Researcher: The target is a DUF7417 domain-containing protein from a Planctomycetaceae bacterium, possibly just one domain of it, and the binder is a nanobody.

Target sequence: MSSLSSASKSLMDQMIAFELGDLDEAETVSLFQQLIDDGTVWRLQGSYGRMAQQLIETGRCLLAPVSQRDYFGNVVPGRHDIEPGQPGTGQFVQEQQLSSDDLPFDPLS

Starting nanobody: QVQLVESGGGLAQAGGSLRLSCAASGRTYLSQIRAWFRQPPGKEREFVAAGVLYDGRTYYADSVKGRFTISRDNAKNTVYLQMNSLKPEDTAVYYCAASLFGDMTDEEDYSYWGQGTQVTVSS

The predicted pose of the binder on its target:
Amino acid sequence: MSSLSSASKSLMDQMIAFELGDLDEAETVSLFQQLIDDGTVWRLQGSYGRMAQQLIETGRCLLAPVSQRDYFGNVVPGRHDIEPGQPGTGQFVQEQQLSSDDLPFDPLS
Amino acid sequence: QVQLVESGGGLAQAGGSLRLSCAASGRTYLSQIRAWFRQPPGKEREFVAAGVLYDGRTYYADSVKGRFTISRDNAKNTVYLQMNSLKPEDTAVYYCAASLFGDMTDEEDYSYWGQGTQVTVSS
């Protein structure tokens, strides 16, 4: 390995790989967590926001720490703006891991 | 998993009123944007009204502005569409929709949809 592998890839390179179907589930979750955390996901092509919402609602991703705005000015809550145990919180992610072994994973569908 | 269930449709006379309900069920629901769309007979589905639960903003299509009102009951996780001064042109299947983000008037931005409820307005 000439450098750090997936940790050193640019965000753009990861997005290209995602669109080509070259990412596995863990890599997809990692990419989308970065896009959620910086708020970019809500301002891209709508398929990105829909995928992020799915990952949050199935307990695979967290909401960002603070609230964000999408392209149209709608507020997307941060994980601390909502009650613990709701989708997007750490408690919800933990509960989903304990209660469901094989959640469906279906990128861009 | 979230399900949306519409109710309150039916037959009304022109000038009358109906109130539609859209109950969200399942675990606590993330999607803050709630909307009503309608599909008139033989036409494409069109935007009617939307509300944002988080900050209370509302939006209305010009054809219903002043006659229809979107409201909510957060304790019941239910959104309402109060339809007053009904016209035969309001005859349609009405759909409730929900999303976390996006253009409130664009049906492609909505992730969750109810099954629809028929509203028929006779003259």

Where is the site?

Modeller: It spans target helices carrying W42, R50, Q53 and E57, strands carrying D70, N74 and V75, and nearby loops. All structures and binding outcomes here are computed, not measured. Numbering is sequential along each chain rather than by an antibody scheme. Each step changes binder residues in the parent sequence, the best design so far, and the partners they touch are the target's.

Researcher: What does R27S+T28Q+G102M do?

Modeller: In CDR1, R27 rests on F92 and T28 grazes Q86, while the backbone of G102 in CDR3 hydrogen-bonds to D70 and N74. The variant is predicted to bind more weakly. No reliable pose emerges, though methionine may crowd the glycine's close approach.

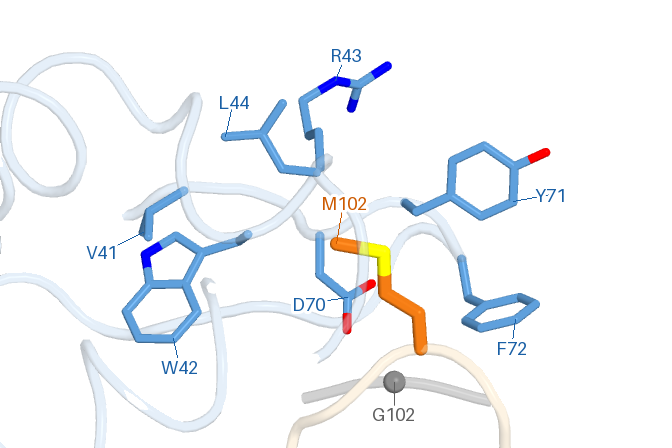
G102M near target W42, D70 and F72, with the old side chain gray, the new one orange and target residues blue. Only one of the repeated predictions is pictured each time, with dashes for its possible hydrogen bonds; the description keeps to bonds found in a majority of the models.

Researcher: And L30P+R57I+G102F?

Modeller: Besides G102, this replaces L30, which lies against I56 and E57, and CDR2's R57, which hydrogen-bonds to N74. Predicted affinity decreases. The placement is uncertain, so no single change can be blamed.

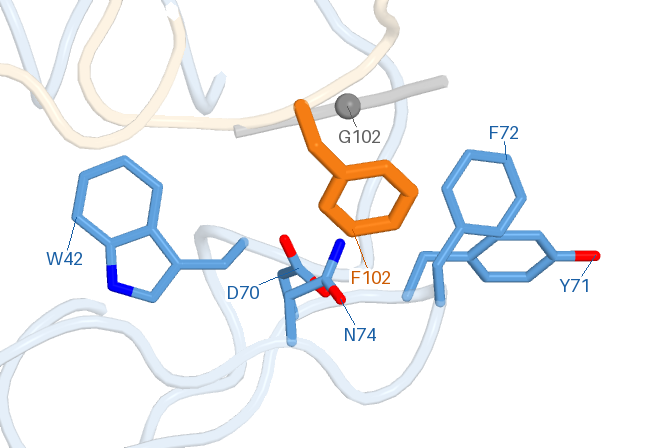
G102F beside target W42, D70, F72 and N74.

Researcher: What about G102S+S111V?

Modeller: G102 bonds to D70 and N74, and CDR3's S111 to Q53. The pair is predicted to impair binding, with no dependable pose. Even serine may be too large at 102, but valine also removes a hydroxyl.

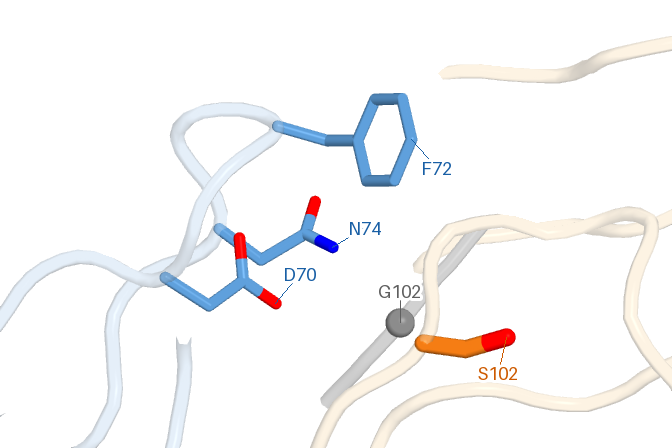
G102S with target D70, F72 and N74.

Researcher: How does F101Q+G102L+D103L fare?

Modeller: Flanking the glycine, F101 nestles against W42, G49, R50 and D70, and D103 against F72. This design is predicted to bind more weakly. Its geometry is unresolved, but losing the ring and the glycine together plausibly spoils CDR3's fit.

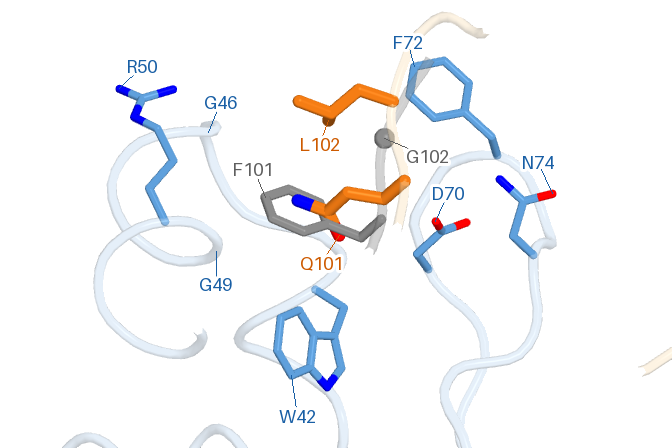
F101Q+G102L near target W42, R50, D70 and N74.

Researcher: And R57K+L100Q?

Modeller: R57 bonds to N74, and CDR3's L100 sits among W42, Q53 and V76. Predicted affinity falls, and no convincing complex forms. A polar amide may suit that largely greasy pocket poorly.

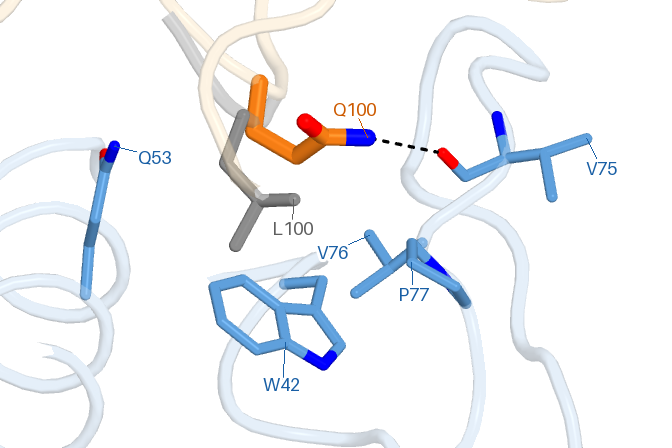
L100Q among target W42, Q53 and V76.

Researcher: What happens with F101L+Y112G?

Modeller: F101 covers the W42 patch, and CDR3's Y112 leans on E57 and hydrogen-bonds to it. The changes are predicted to impair binding. The pose is unclear, though removing two rings probably sacrifices packing.

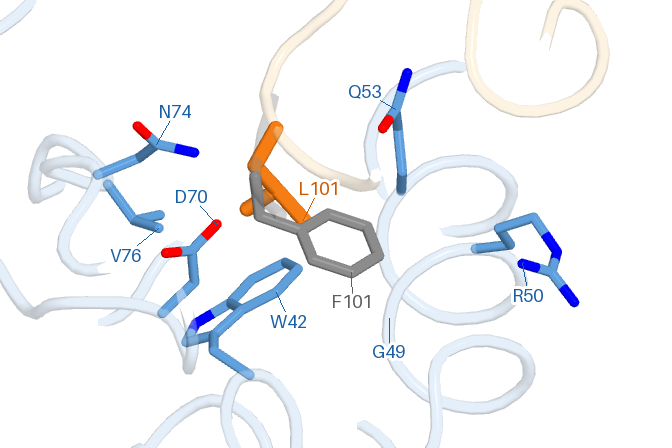
F101L facing target W42, G49, R50 and D70.

Researcher: And R57S+F101M+S111R?

Modeller: R57 and S111 bond to N74 and Q53 respectively, and F101 meets W42. Predicted affinity decreases, without a trustworthy pose. Flexible methionine may be a poor substitute for a flat ring.

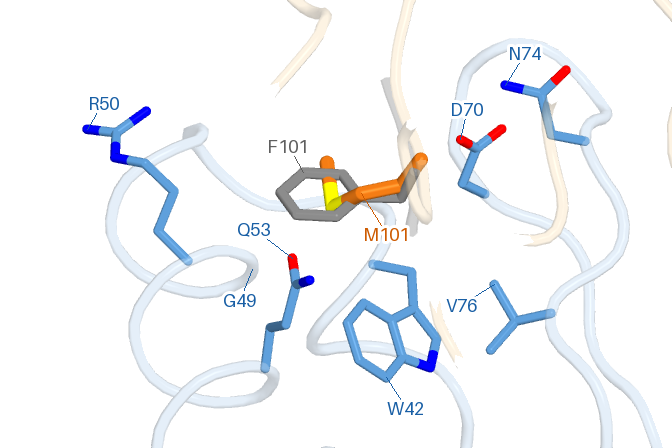
F101M against target W42, G49, R50 and D70.

Researcher: What does Y54F+S99T+E108S do?

Modeller: CDR2's Y54 rests on V75. In CDR3, S99 brushes Q53 and E108 has a backbone hydrogen bond with R50. The variant is predicted to bind much more tightly and becomes the parent sequence. F54 stays on V75, T99 still brushes Q53, S108 has no lasting partner, and R57 loses its N74 bond. Shedding a hydroxyl may suit the nonpolar valine, but the contacts don't explain so large a gain.

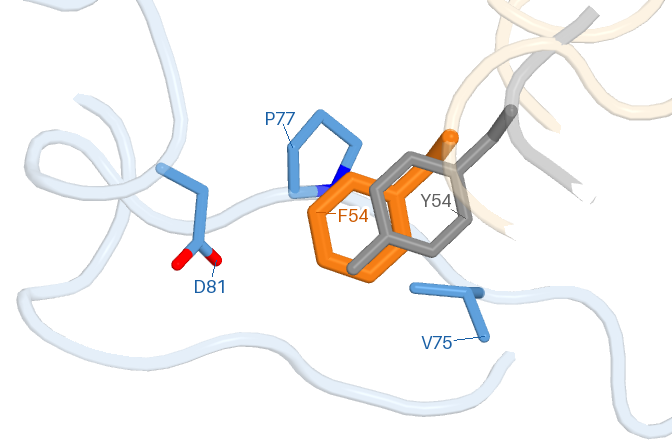
Y54F beside target V75, P77 and D81.

Researcher: How about L30F+F54Y+G102N?

Modeller: L30 now touches I56, E57 and L63, F54 touches V75, and G102 keeps its backbone bonds. Predicted affinity drops sharply. With no credible pose, crowding at 30 or 102 and the restored hydroxyl are all possible causes.

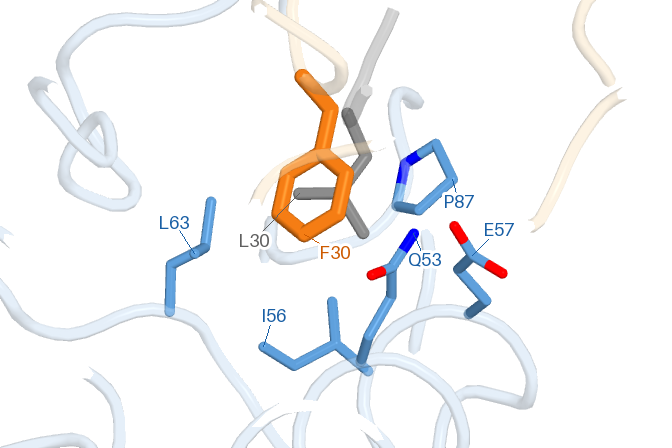
L30F near target I56, E57 and L63.

Researcher: And Y29S+Q32V?

Modeller: In CDR1, Y29 lies on Q86 and Q32 skims P77. The pair is predicted to improve binding greatly, and both changes are kept. S29 fits against I82 and Q86, bonding through its own backbone to Q86 and also to P87's backbone. V32 packs against P77. Elsewhere in the binder, T28 gains a backbone bond to Q86, V52 meets N74 and F54 reaches P77, while L30 leaves I56 and L63 and S31 loses its Q53 bond. Smaller side chains probably let CDR1 settle closer to the target loop.

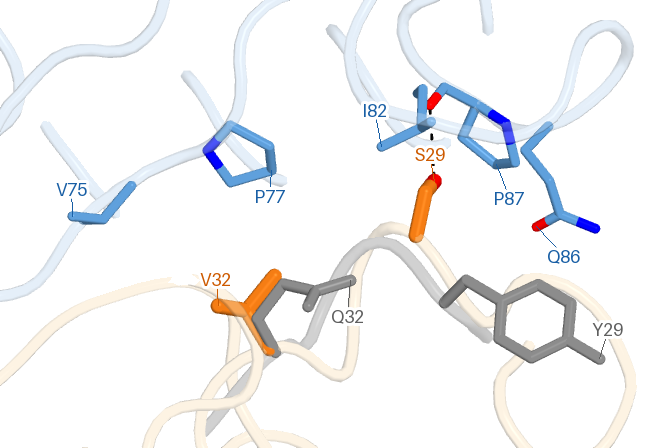
Y29S+Q32V with target P77, I82, Q86 and P87.

Researcher: What about D55S+R57K?

Modeller: CDR2's D55 touches V75 and bonds to its backbone. R57 now bonds to N74 and the backbones of F72 and G73, close to the like-charged R69. The design is predicted to bind more weakly. Neither replacement holds a steady contact, and L100 reaching P77 apparently cannot offset the lost bonds.

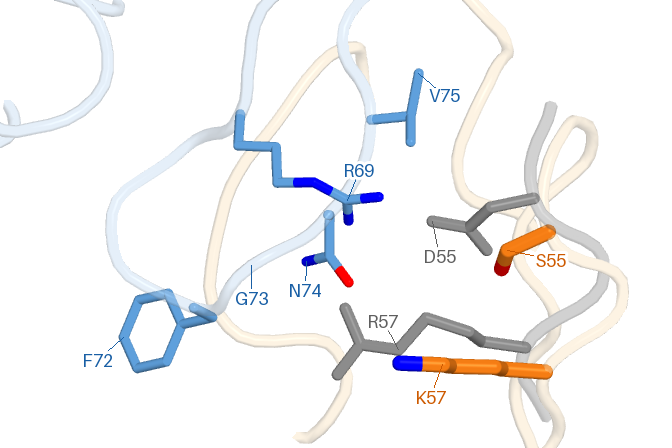
D55S+R57K near target R69, F72, G73, N74 and V75.

Researcher: And S29Y+L30Y+V52A?

Modeller: S29 grips the Q86 loop, L30 touches E57 and P87, and CDR2's V52 touches N74. Predicted affinity decreases steeply. Y29 only grazes Q86 and P87, Y30 moves to E83, A52 loses contact, and T28's bond to Q86 goes. The bulky rings likely displace CDR1.

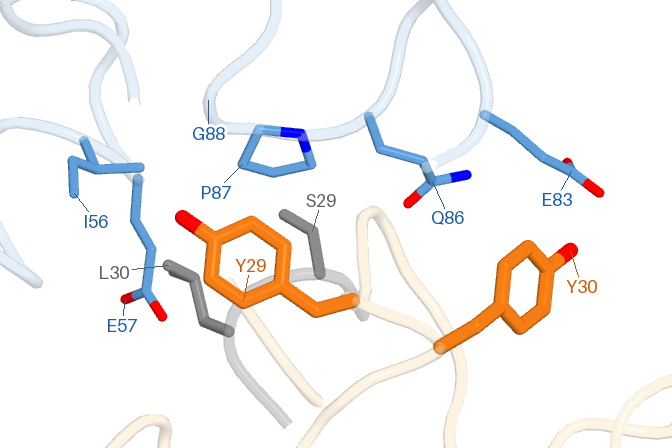
S29Y+L30Y near target E57, E83, Q86 and P87, with the old binder laid onto the new pose.

Researcher: How does R57H+M104L+S111A fare?

Modeller: R57 has its bonds beside R69, CDR3's M104 skims N74, and S111 bonds to Q53. The set is predicted to improve binding and becomes the parent sequence. H57 has no stable partner, and L104 and A111 make only glancing contact, but binder L30 gains packing on I56, L100 on P77 and Y112 on E57. That packing and relief of repulsion from R69 may help. Since R57's bonds prove dispensable here, D55S looks the likelier problem in D55S+R57K.

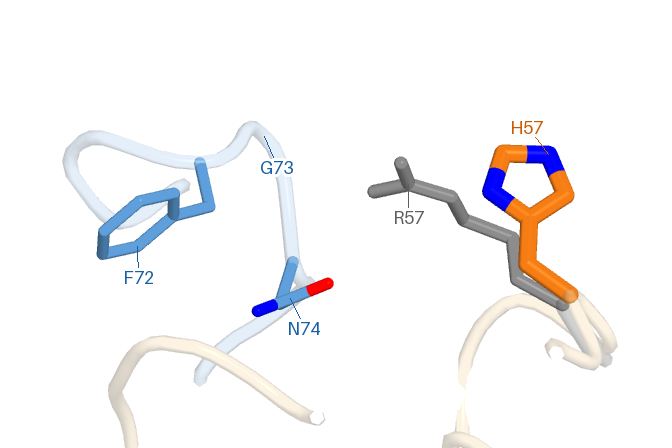
R57H beside target F72, G73 and N74.

Researcher: What does R27A+I33G+D103W do?

Modeller: R27 lies across P87 and F92, CDR1's I33 meets N74, and D103 meets F72. The variant is predicted to bind far more weakly. It finds no reliable placement; two truncations probably cost packing, and tryptophan may not fit.

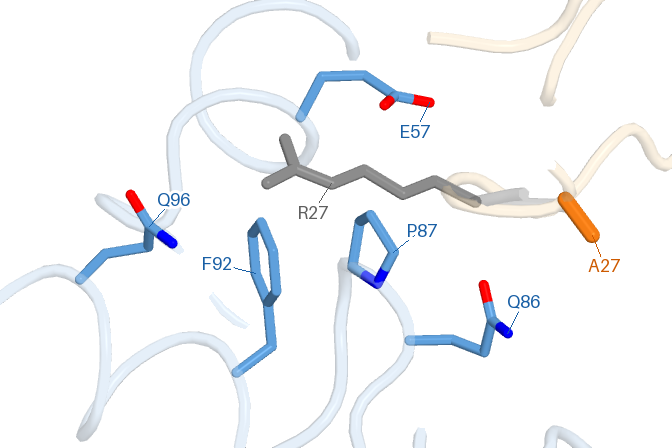
R27A near target Q86, P87 and F92.

Researcher: And L30Y+L100M+D103A?

Modeller: L30 touches I56, E57 and P87, L100 touches W42, Q53, V76 and P77, and D103 touches F72. Predicted affinity falls substantially. Y30 bonds to E57 but leaves I56, M100 gains a backbone bond to Q53 but leaves V76 and P77, and A103 stays on F72. Binder G26 and S29 lose backbone bonds to Q86, and S29 leaves I82. The new bonds seem poor compensation.

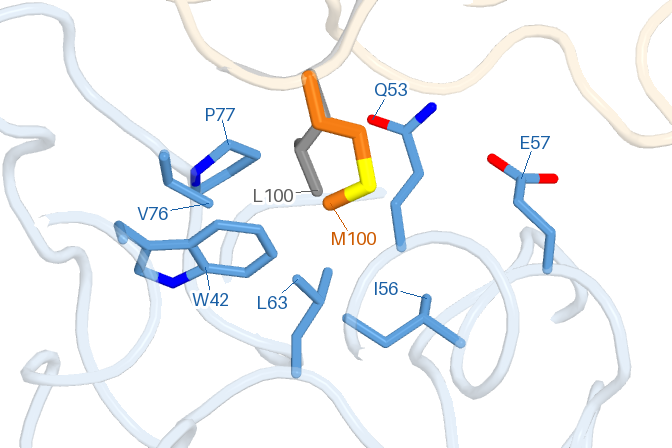
L100M among target W42, Q53, V76 and P77.

Researcher: What about L30Y+I33V+L100I?

Modeller: The leucines occupy the same patches, and I33 rests on N74. This combination is predicted to impair binding severely. The pose is indeterminate, so isoleucine's different branching cannot be separated from the other changes.

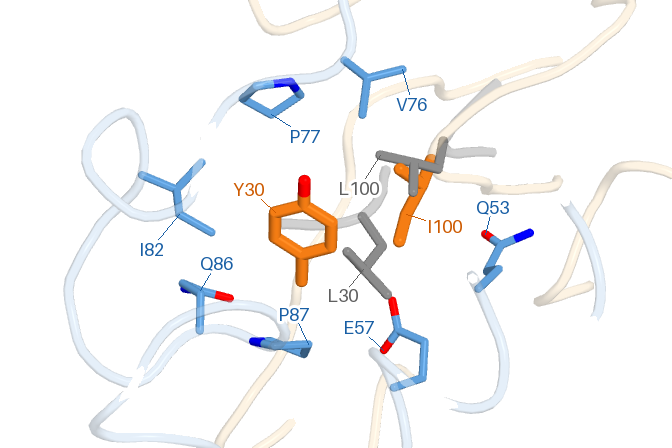
L30Y+L100I near target Q53, E57, V76, P77 and P87.

Researcher: And V52N+F54R+L100W?

Modeller: V52 meets N74, F54 covers V75, P77 and D81, and L100 fills its pocket. Predicted affinity decreases greatly. N52 hardly reaches N74 and R54 keeps only P77. W100 extends to I56 and bonds to E57 but abandons V76 and P77. CDR1 gains some contacts, yet G26 and T28 lose their Q86 bonds. Oversized or polar replacements probably disturb the nonpolar fit.

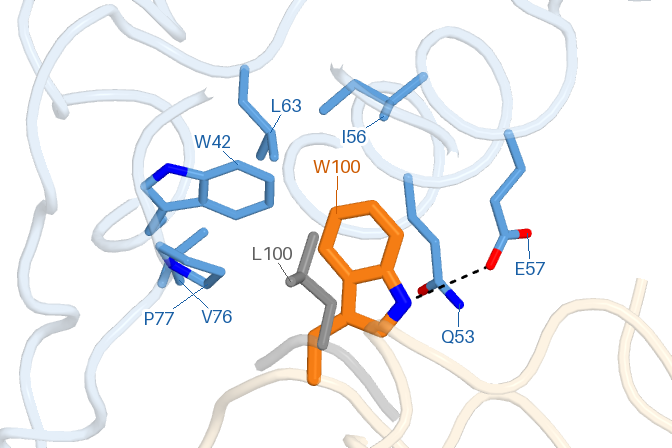
L100W among target W42, Q53, I56 and E57.

Researcher: What happens with L30Y+V32A?

Modeller: L30 spans I56, E57 and P87, and V32 sits on P77. The design is predicted to bind much more weakly. A32 still meets P77, but Y30 leaves I56, and G26 and S29 again lose their backbone bonds to Q86. The recurring pattern suggests that tyrosine at 30 unseats CDR1, although it never appears alone.

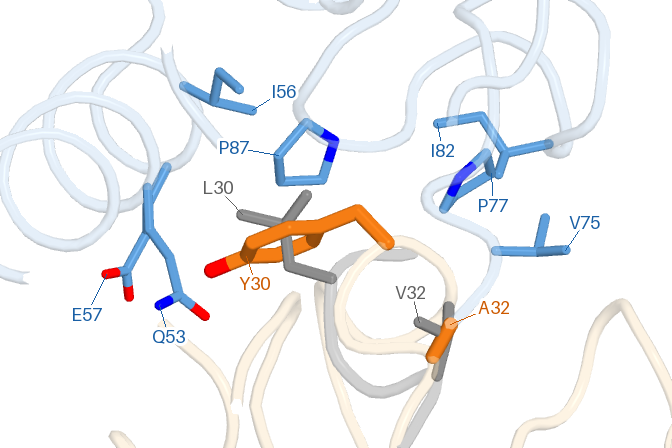
L30Y+V32A with target I56, E57, P77 and P87.

Researcher: And F101Y+Y112W?

Modeller: F101 lies against W42, G49, R50 and D70, while Y112 bonds to Q53 and E57. The pair is predicted to impair binding markedly. Y101 gains bonds to the backbones of G46 and R50 but stops packing on R50, and W112 merely rests on Q53. G26's bond to Q86 and D55's to V75 also vanish. Losing the hydroxyl at 112 may matter as much as adding one at 101.

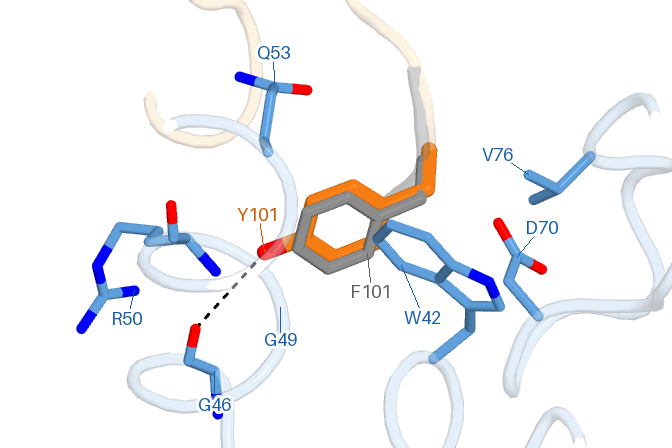
F101Y near target W42, G46, G49, R50 and D70.

Researcher: Which design comes out best?

Modeller: The one carrying Y29S+Q32V+Y54F+R57H+S99T+M104L+E108S+S111A. It is predicted to bind far more tightly than the start, with a confidently modelled interface.

Final sequence: QVQLVESGGGLAQAGGSLRLSCAASGRTSLSVIRAWFRQPPGKEREFVAAGVLFDGHTYYADSVKGRFTISRDNAKNTVYLQMNSLKPEDTAVYYCAATLFGDLTDESDYAYWGQGTQVTVSS

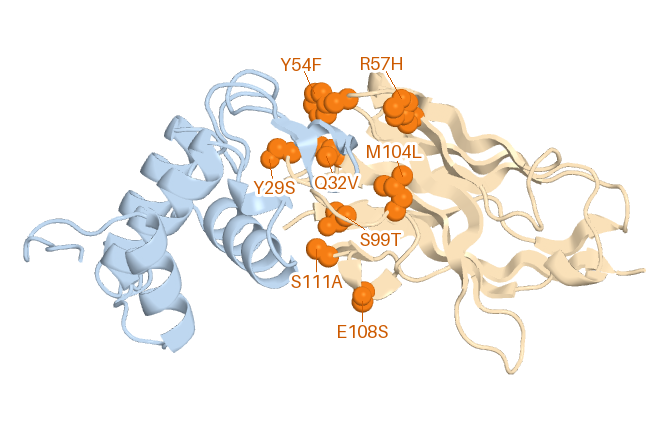
The final complex, with the target pale blue, the binder pale orange and side chains that differ from the start as orange spheres.

Researcher: What does this target want from a binder?

Modeller: Changes always come in groups, so individual preferences are inferences. In CDR3, the predictions favor L100 and F101 packed around target W42, glycine at 102 with its backbone bonded to D70 and N74, and Y112 bonded to Q53 and E57. In CDR1, they favor a small polar residue at 29 against the Q86 loop, leucine at 30 on I56 and valine at 32 on P77. In CDR2, they favor F54 over V75 and P77, with D55 bonding to V75's backbone. They argue against any side chain at 102, rings at 29 or 30, a possibly repulsive arginine near target R69, and trading snug nonpolar packing for extra hydrogen bonds.